# A nanobody against excinuclease ABC subunit C

## The starting interface

The starting design is a nanobody that meets its target, bacterial excinuclease ABC subunit C, mainly through its CDR3 loop. Every structure and binding outcome here comes from computation rather than experiment.

Target sequence: MFYVYILQSQKDKGLYIGYTNNLKKRIKEHQSGQVFATKGRSPMKLIHYQGFLSQKDALETEKYLKTTRGWERIHRMLNNTLK

Starting nanobody, numbered sequentially rather than by an antibody scheme: QVQLQESGGGSVQAGGSLKLSCAASGRTFSIKTWGWFRQAPGQDREFVATIFSTGSTNYADSVKGRFTISRDNAKNTGYLQMNSLKPEDTAVYYCAANDFNVGGDESQYHYWGQGTQVTVSS

A model of the two together, with the target as the first chain:
Amino acid sequence: MFYVYILQSQKDKGLYIGYTNNLKKRIKEHQSGQVFATKGRSPMKLIHYQGFLSQKDALETEKYLKTTRGWERIHRMLNNTLK
Amino acid sequence: QVQLQESGGGSVQAGGSLKLSCAASGRTFSIKTWGWFRQAPGQDREFVATIFSTGSTNYADSVKGRFTISRDNAKNTGYLQMNSLKPEDTAVYYCAANDFNVGGDESQYHYWGQGTQVTVSS
């Protein structure tokens, strides 16, 4: 199973969108400061994830969510979380 | 689409200062996140700094205290003030931006500039 996940920084309120084949391990890495890209933005809160059987579908979804259209979808989908 | 153009690069002696600018242009744009990255010859591109629409900033440890990222929303421009420059800061500097509040490593940014050379001599 392949995952696309969304974290929200509690410091800056911005998002981080990532891909992993081991969601629990990857989230722990972010939260323990082991991920360079997010360690200065802690705490990072997991607000959404999607699971895929196809790695290609997961990677394409990650790429899509990192666009203006994907961001609009995220806000529609997570309207209550991102208020 | 948004296009980014860096300026302000050049050569300077160690201990000197430079200010990089990144101008965003396009039909409709409202930049939410600015980022700066750099790439030395033979190295991977590395994160330098980011600024979010909230004004919150993050810096790489190697530049913290020496570099300051800022933005001018009226001019749709991002800046990187680089003080106390060292030869190790020699690289091509790239600005990156999103019209949404997503940032972090280089994989998070949708729009990129073409780069500007910064050379710091001993």

In CDR3, Asn101 and Gly103 form backbone hydrogen bonds with Leu15 in a target strand, while Asp99, Phe100 and Ser107 meet the target's helical region around Lys66, Thr68 and Trp71. CDR2 rests against target loops at Asp12, Gly40 and Arg41. Replacements are always in the nanobody, and each trial builds on, and is compared with, the best design so far.

## CDR2 and CDR3 together

Is the F52Y/S107L variant a tighter or a looser binder? Far looser, by prediction. Phe52 in CDR2 lies against the target's Asp12 and Arg41, and Ser107 hydrogen-bonds to its Lys66. The variant cannot be placed reliably. Leucine's lack of a hydroxyl may matter, but so may the one added at 52.

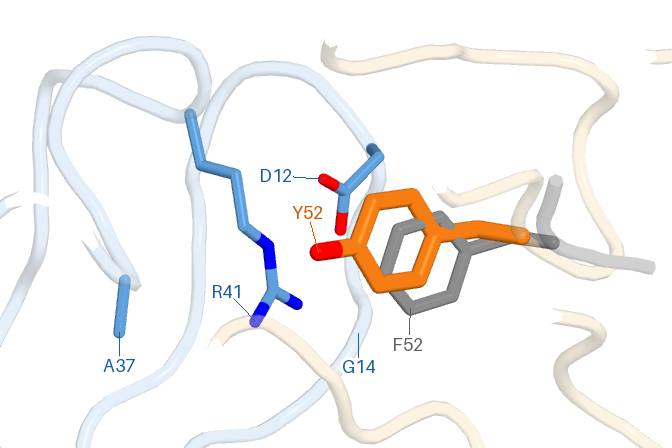
F52Y near target Asp12 and Arg41, with the old side chain gray, the new one orange and target residues blue. Each close-up shows one of several predicted models, with close polar atoms joined by dashes; a bond that most other predictions lack is treated as absent in the text.

Does F52L/F100Y compromise binding? Yes, predicted binding falls. Leu52 keeps the target's Asp12 but loses Arg41. Tyr100 keeps Trp71 while trading Lys66, Thr67 and Thr68 for Glu72 and His75. New hydrogen bonds appear elsewhere, so the contacts do not clearly explain the decline.

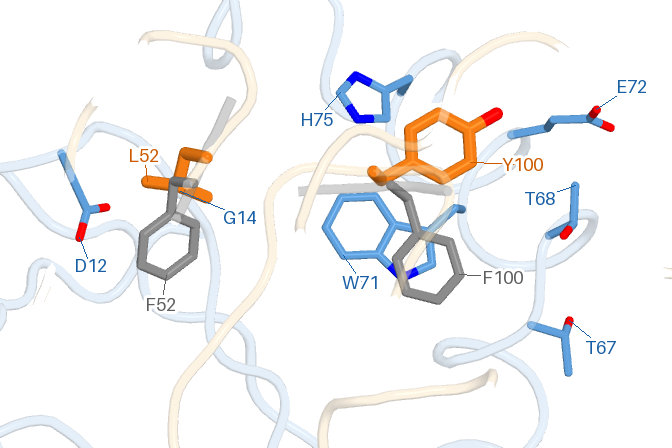
F52L/F100Y with target Asp12, Trp71, Glu72 and His75.

Is T57E/V102W tolerated without loss of affinity? No, much predicted affinity is lost. Thr57 in CDR2 only grazes the target's Lys11, whereas Val102 nestles against its Leu15 and Ile17. No dependable arrangement emerges; tryptophan may be too bulky for that hydrophobic spot.

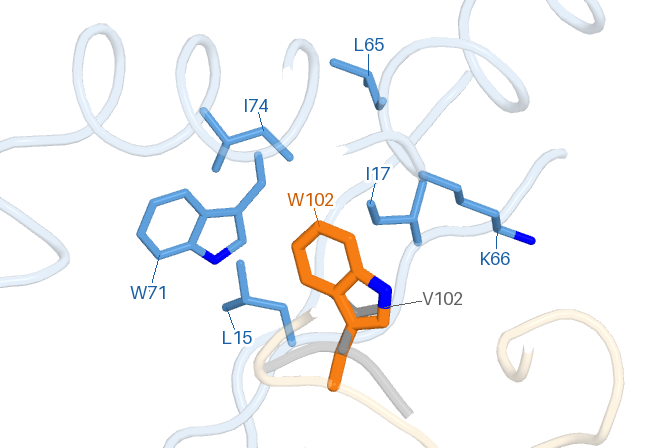
V102W beside target Leu15, Ile17 and Trp71.

How does N58H/F100V affect recognition of the target? Modelled recognition is essentially the same, and the starting design stays. Asn58 in CDR2 rests on the target's Gly40; histidine hydrogen-bonds to that backbone and to Asp12, and reaches Lys11 and Arg41. Val100 retains only Trp71, and Ser107 loses a hydrogen bond to Lys66. Gains and losses may cancel.

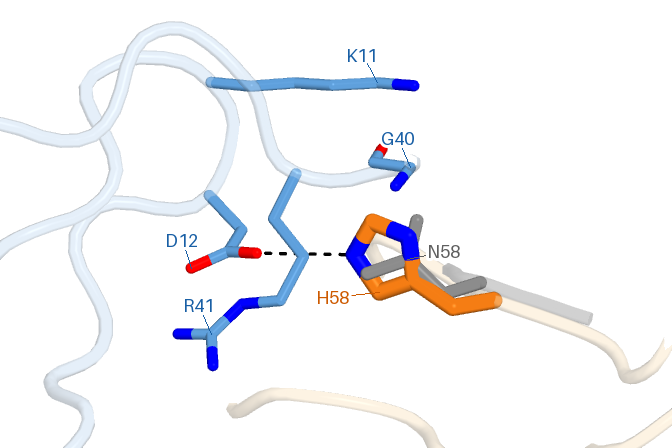
N58H among target Lys11, Asp12, Gly40 and Arg41.

Does N58H/V102D weaken or strengthen the association? It greatly weakens the predicted association, leaving the binding mode uncertain. Since His58 appeared in the previous trial without such a fall, suspicion rests on Asp102, which brings a charge toward the target's nonpolar Leu15 and Ile17.

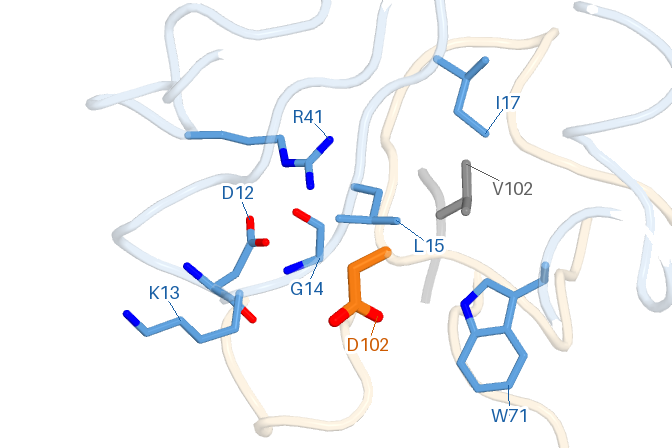
V102D, laid onto the earlier design's pose, near target Leu15 and Ile17.

## Along the CDR3 loop

Does D99R/H110P make a tighter or a looser binder? A tighter one, as modelled, and both replacements carry forward. Asp99 hydrogen-bonded to the target's Thr68; arginine still touches it and forms a salt bridge with Glu72. Pro110, like the histidine, makes only glancing contact, while Phe100 shifts toward the target's Glu72 and His75. Complementing Glu72 plausibly helps, though proline may also shape the loop.

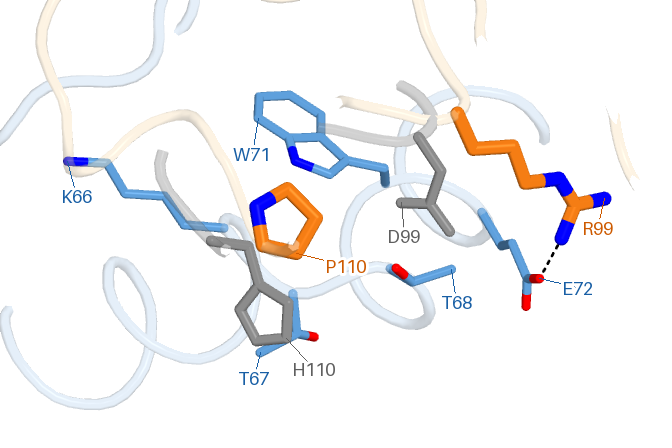
D99R/H110P with target Lys66, Thr68, Trp71 and Glu72.

Is binding compromised by G104E/Y111F? Yes, severely, according to the prediction, and the complex has no trustworthy geometry. Gly104 sits close to the target's Tyr16, Ala37 and Arg41, perhaps with little room for a side chain. Phe111 also lacks the hydroxyl of Tyr111, which hydrogen-bonds to the target's Thr68.

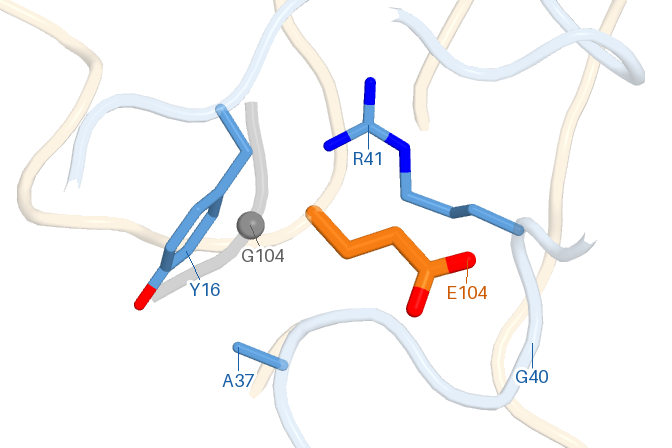
G104E near target Tyr16, Ala37 and Arg41.

Can F100L/G104Y be made without losing affinity? No, computed affinity drops sharply. Phe100 covers the target's Trp71, Glu72 and His75, but the variant's contacts cannot be read with confidence. Valine at 100 was accommodated in an earlier pairing, making the large ring at 104 the likelier problem.

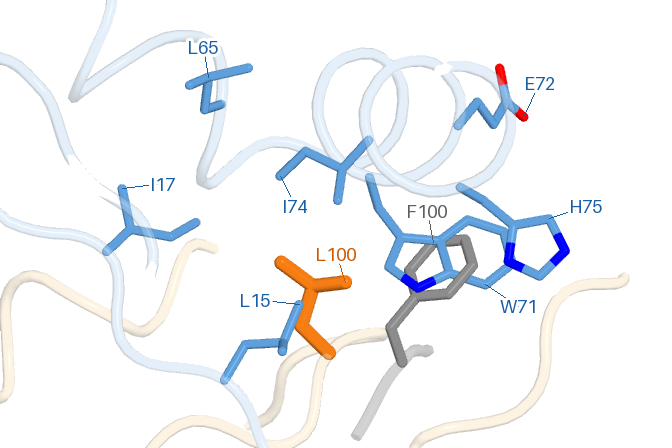
F100L beside target Trp71, Glu72 and His75.

What does N101W/G104S do to recognition? Predicted recognition suffers badly, with no convincing placement. Asn101 binds the target's Leu15 through its backbone, and either replacement could disturb that pairing. Position 104 may need glycine's flexibility, although the accompanying tryptophan clouds the inference.

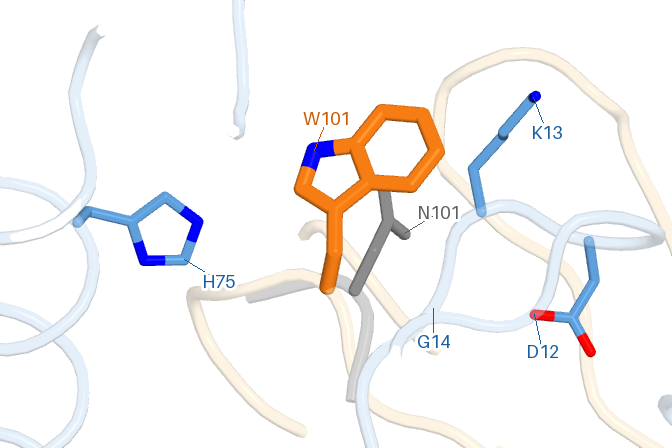
N101W near target Asp12, Gly14 and His75.

Does R99Q/N101D weaken or strengthen the association? It strengthens it in the model, and both replacements are kept. Gln99 exchanges arginine's salt bridge for a hydrogen bond to the target's Glu72, so a positive charge appears unnecessary. Asp101 preserves the backbone bond to Leu15. These contacts leave the gain unexplained.

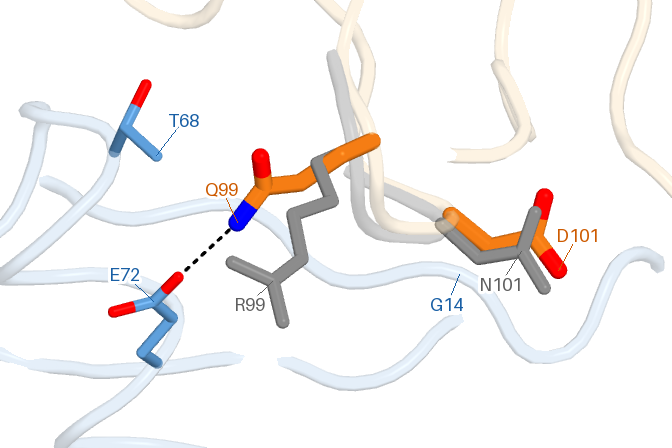
R99Q/N101D with target Gly14, Thr68 and Glu72.

## The target's strands and their surroundings

Is G103F/Q108M a tighter or a looser binder? It is predicted to be much looser. Phe103 keeps glycine's backbone bond to the target's Leu15, loses the one to Arg41, and settles among Ser9, Gly14, Tyr16, Thr38, Arg41 and Met44. Met108 gains nonpolar contacts but gives up glutamine's hydrogen bond to the target's Ile17 backbone, possibly a costly trade.

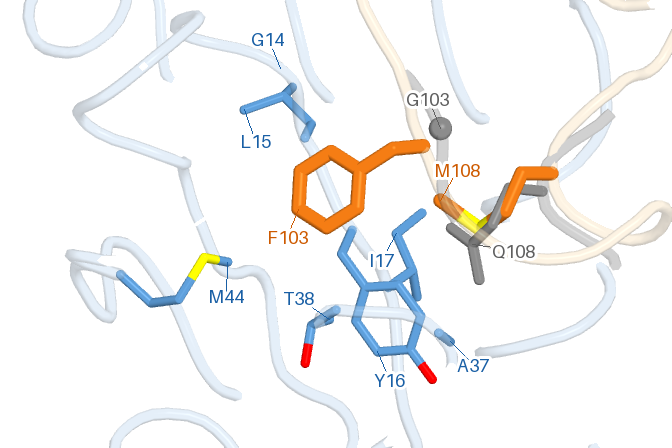
G103F/Q108M with target Leu15, Tyr16, Ile17 and Met44.

Does N58Y/G103F compromise binding? Yes, modelled binding falls steeply. Phe103 occupies the same pocket, while Tyr58 leaves the target's Gly40 for Arg41 and a hydrogen bond to Asp12. The nanobody's Asp105 loses its hydrogen bond to Tyr16. The contacts do not reveal which replacement is responsible.

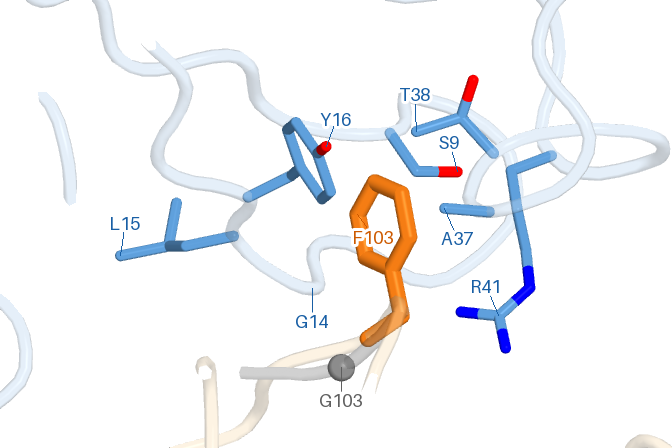
G103F among target Ser9, Leu15, Tyr16, Thr38 and Arg41.

Is G103R/Q108R tolerated? No, expected affinity is far lower, and no reliable complex results. Gly103 and Gln108 normally hydrogen-bond to the target's strand. Two long, positive side chains near its Arg41 and Lys66 could bring both crowding and repulsion.

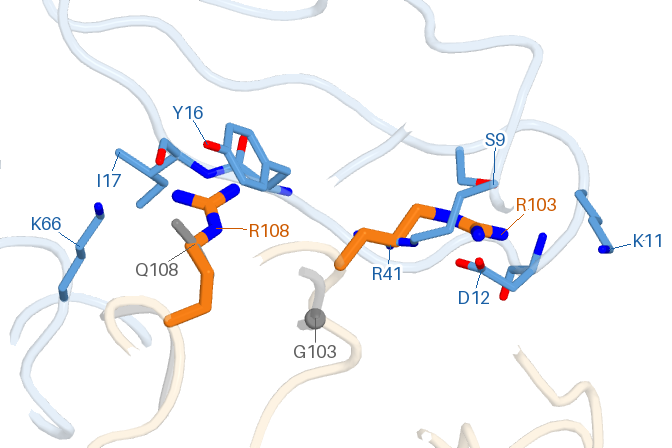
G103R/Q108R, laid onto the earlier design's pose, near target Tyr16, Arg41 and Lys66.

How well does N58M/S107D recognise the target? Far less well, by prediction. Met58 moves from the target's Gly40 to Arg41. Asp107 turns serine's hydrogen bond with Lys66 into a salt bridge, but also approaches the target's Glu62, where like charges may repel. The nanobody's Asp61 loses its salt bridge with Lys39 too.

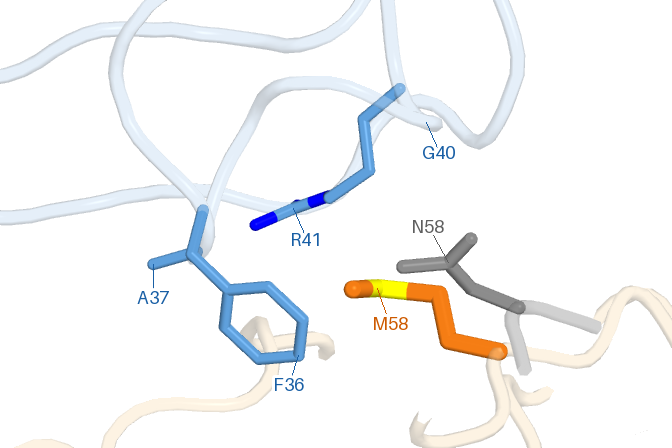
N58M near target Phe36, Gly40 and Arg41.

Does T57W/Q99H weaken or strengthen the association? The computed association is much weaker. Trp57, despite its size, only skims the target's Lys11, as threonine does. His99 loses glutamine's hydrogen bond to Glu72 and scarcely reaches Thr68, a plausible source of the loss.

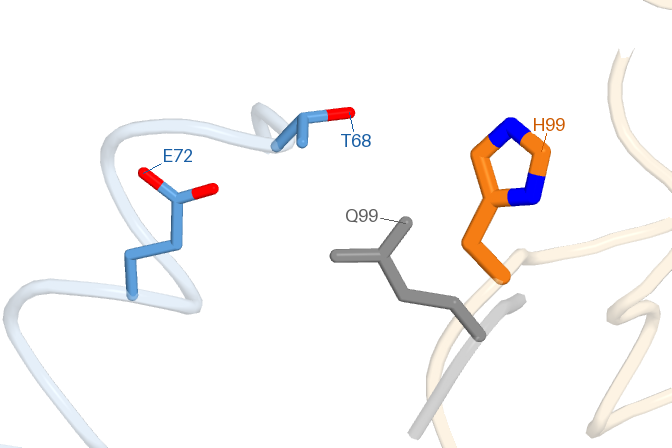
Q99H with target Thr68 and Glu72.

Is F52I/G103F a tighter or a looser binder? Tighter, in the prediction, and both replacements carry forward. Ile52 keeps the target's Asp12 and releases Arg41, while Phe103 fills the pocket beside Arg41 and retains the backbone bond to Leu15. Phe103 fared poorly in both variants that kept Phe52, so a smaller residue at 52 may make room for it. Those variants had other replacements too, leaving this uncertain.

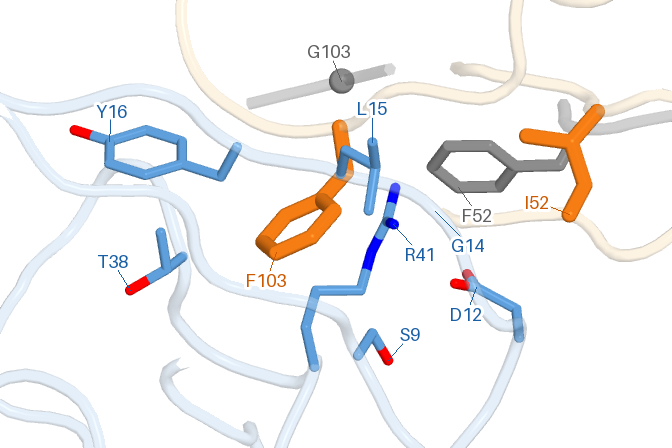
F52I/G103F with target Asp12, Leu15, Tyr16 and Arg41.

Does N58Y/F103H compromise binding? Yes, predicted binding is far poorer. Tyr58 stays against the target's Arg41 and adds a hydrogen bond to Asp12. His103 hydrogen-bonds to both, but loses phenylalanine's contacts with Ser9, Tyr16, Thr38 and Met44. Filling the pocket may matter more than polar bonds, though Tyr58 has now featured in two poor variants.

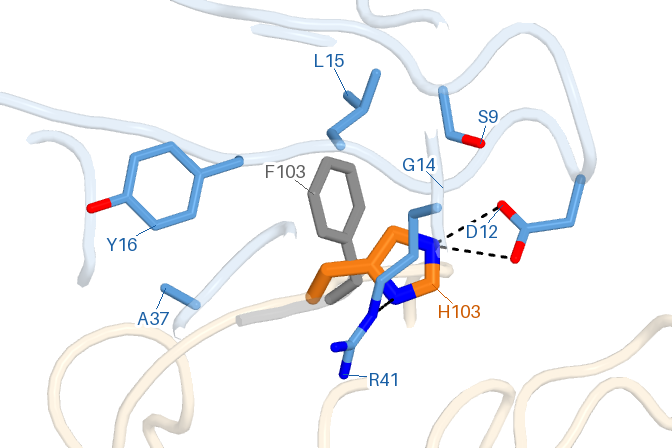
F103H near target Asp12, Leu15, Tyr16 and Arg41.

Does affinity survive F100P/S107R? No, the modelled loss is large, and the nanobody's position is unresolved. Proline removes the ring lying against the target's Trp71, Glu72 and His75 and constrains the backbone. Arginine puts a positive charge where serine hydrogen-bonds to Lys66. Either could be responsible.

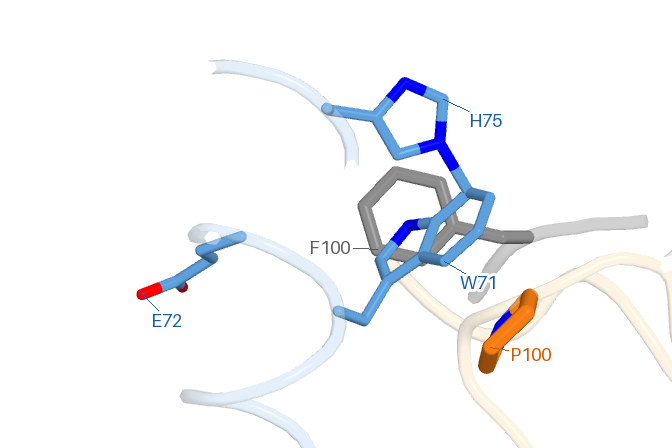
F100P beside target Trp71, Glu72 and His75.

## The whole interface

The best design overall carries F52I/D99Q/N101D/G103F/H110P. It is predicted to bind far better than the start, with a confidently modelled interface.

Final sequence: QVQLQESGGGSVQAGGSLKLSCAASGRTFSIKTWGWFRQAPGQDREFVATIISTGSTNYADSVKGRFTISRDNAKNTGYLQMNSLKPEDTAVYYCAANQFDVFGDESQYPYWGQGTQVTVSS

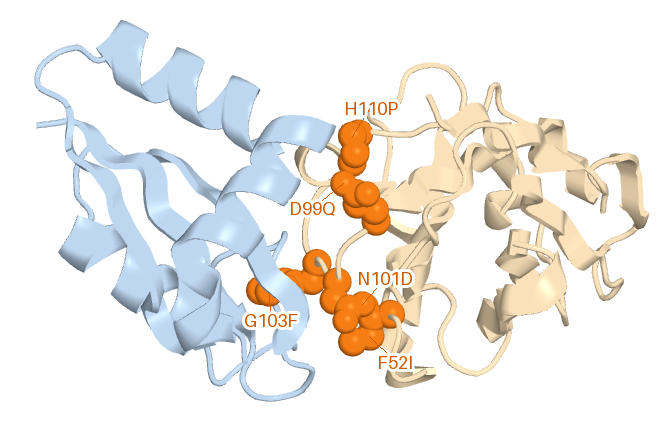
The final complex, with the target pale blue, the nanobody pale orange and side chains that differ from the start as orange spheres.

Because replacements came in pairs, individual preferences remain inferences. The predictions favor a CDR3 whose backbone pairs with the target's Leu15 at nanobody positions 101 and 103, with aspartate accepted at 101. They favor Phe103 in the pocket lined by the target's Tyr16, Thr38, Arg41 and Met44, when accompanied by the smaller Ile52.

Against the target's helical region, they favor a side chain at 99 that reaches Glu72, such as glutamine, and hydrophobic Phe100 and Val102 against Trp71. Ser107, Gln108 and Tyr111 supply neutral hydrogen bonds to the target's Lys66, Ile17 backbone and Thr68, respectively, and proline suits the marginal position 110.

The predictions disfavor variants with a side chain at 104, bulk or charge at 102, histidine or arginine at 103, tyrosine at 58, or a charged or greasy substitute at 107 or 108. Extra contacts alone do not ensure better predicted binding.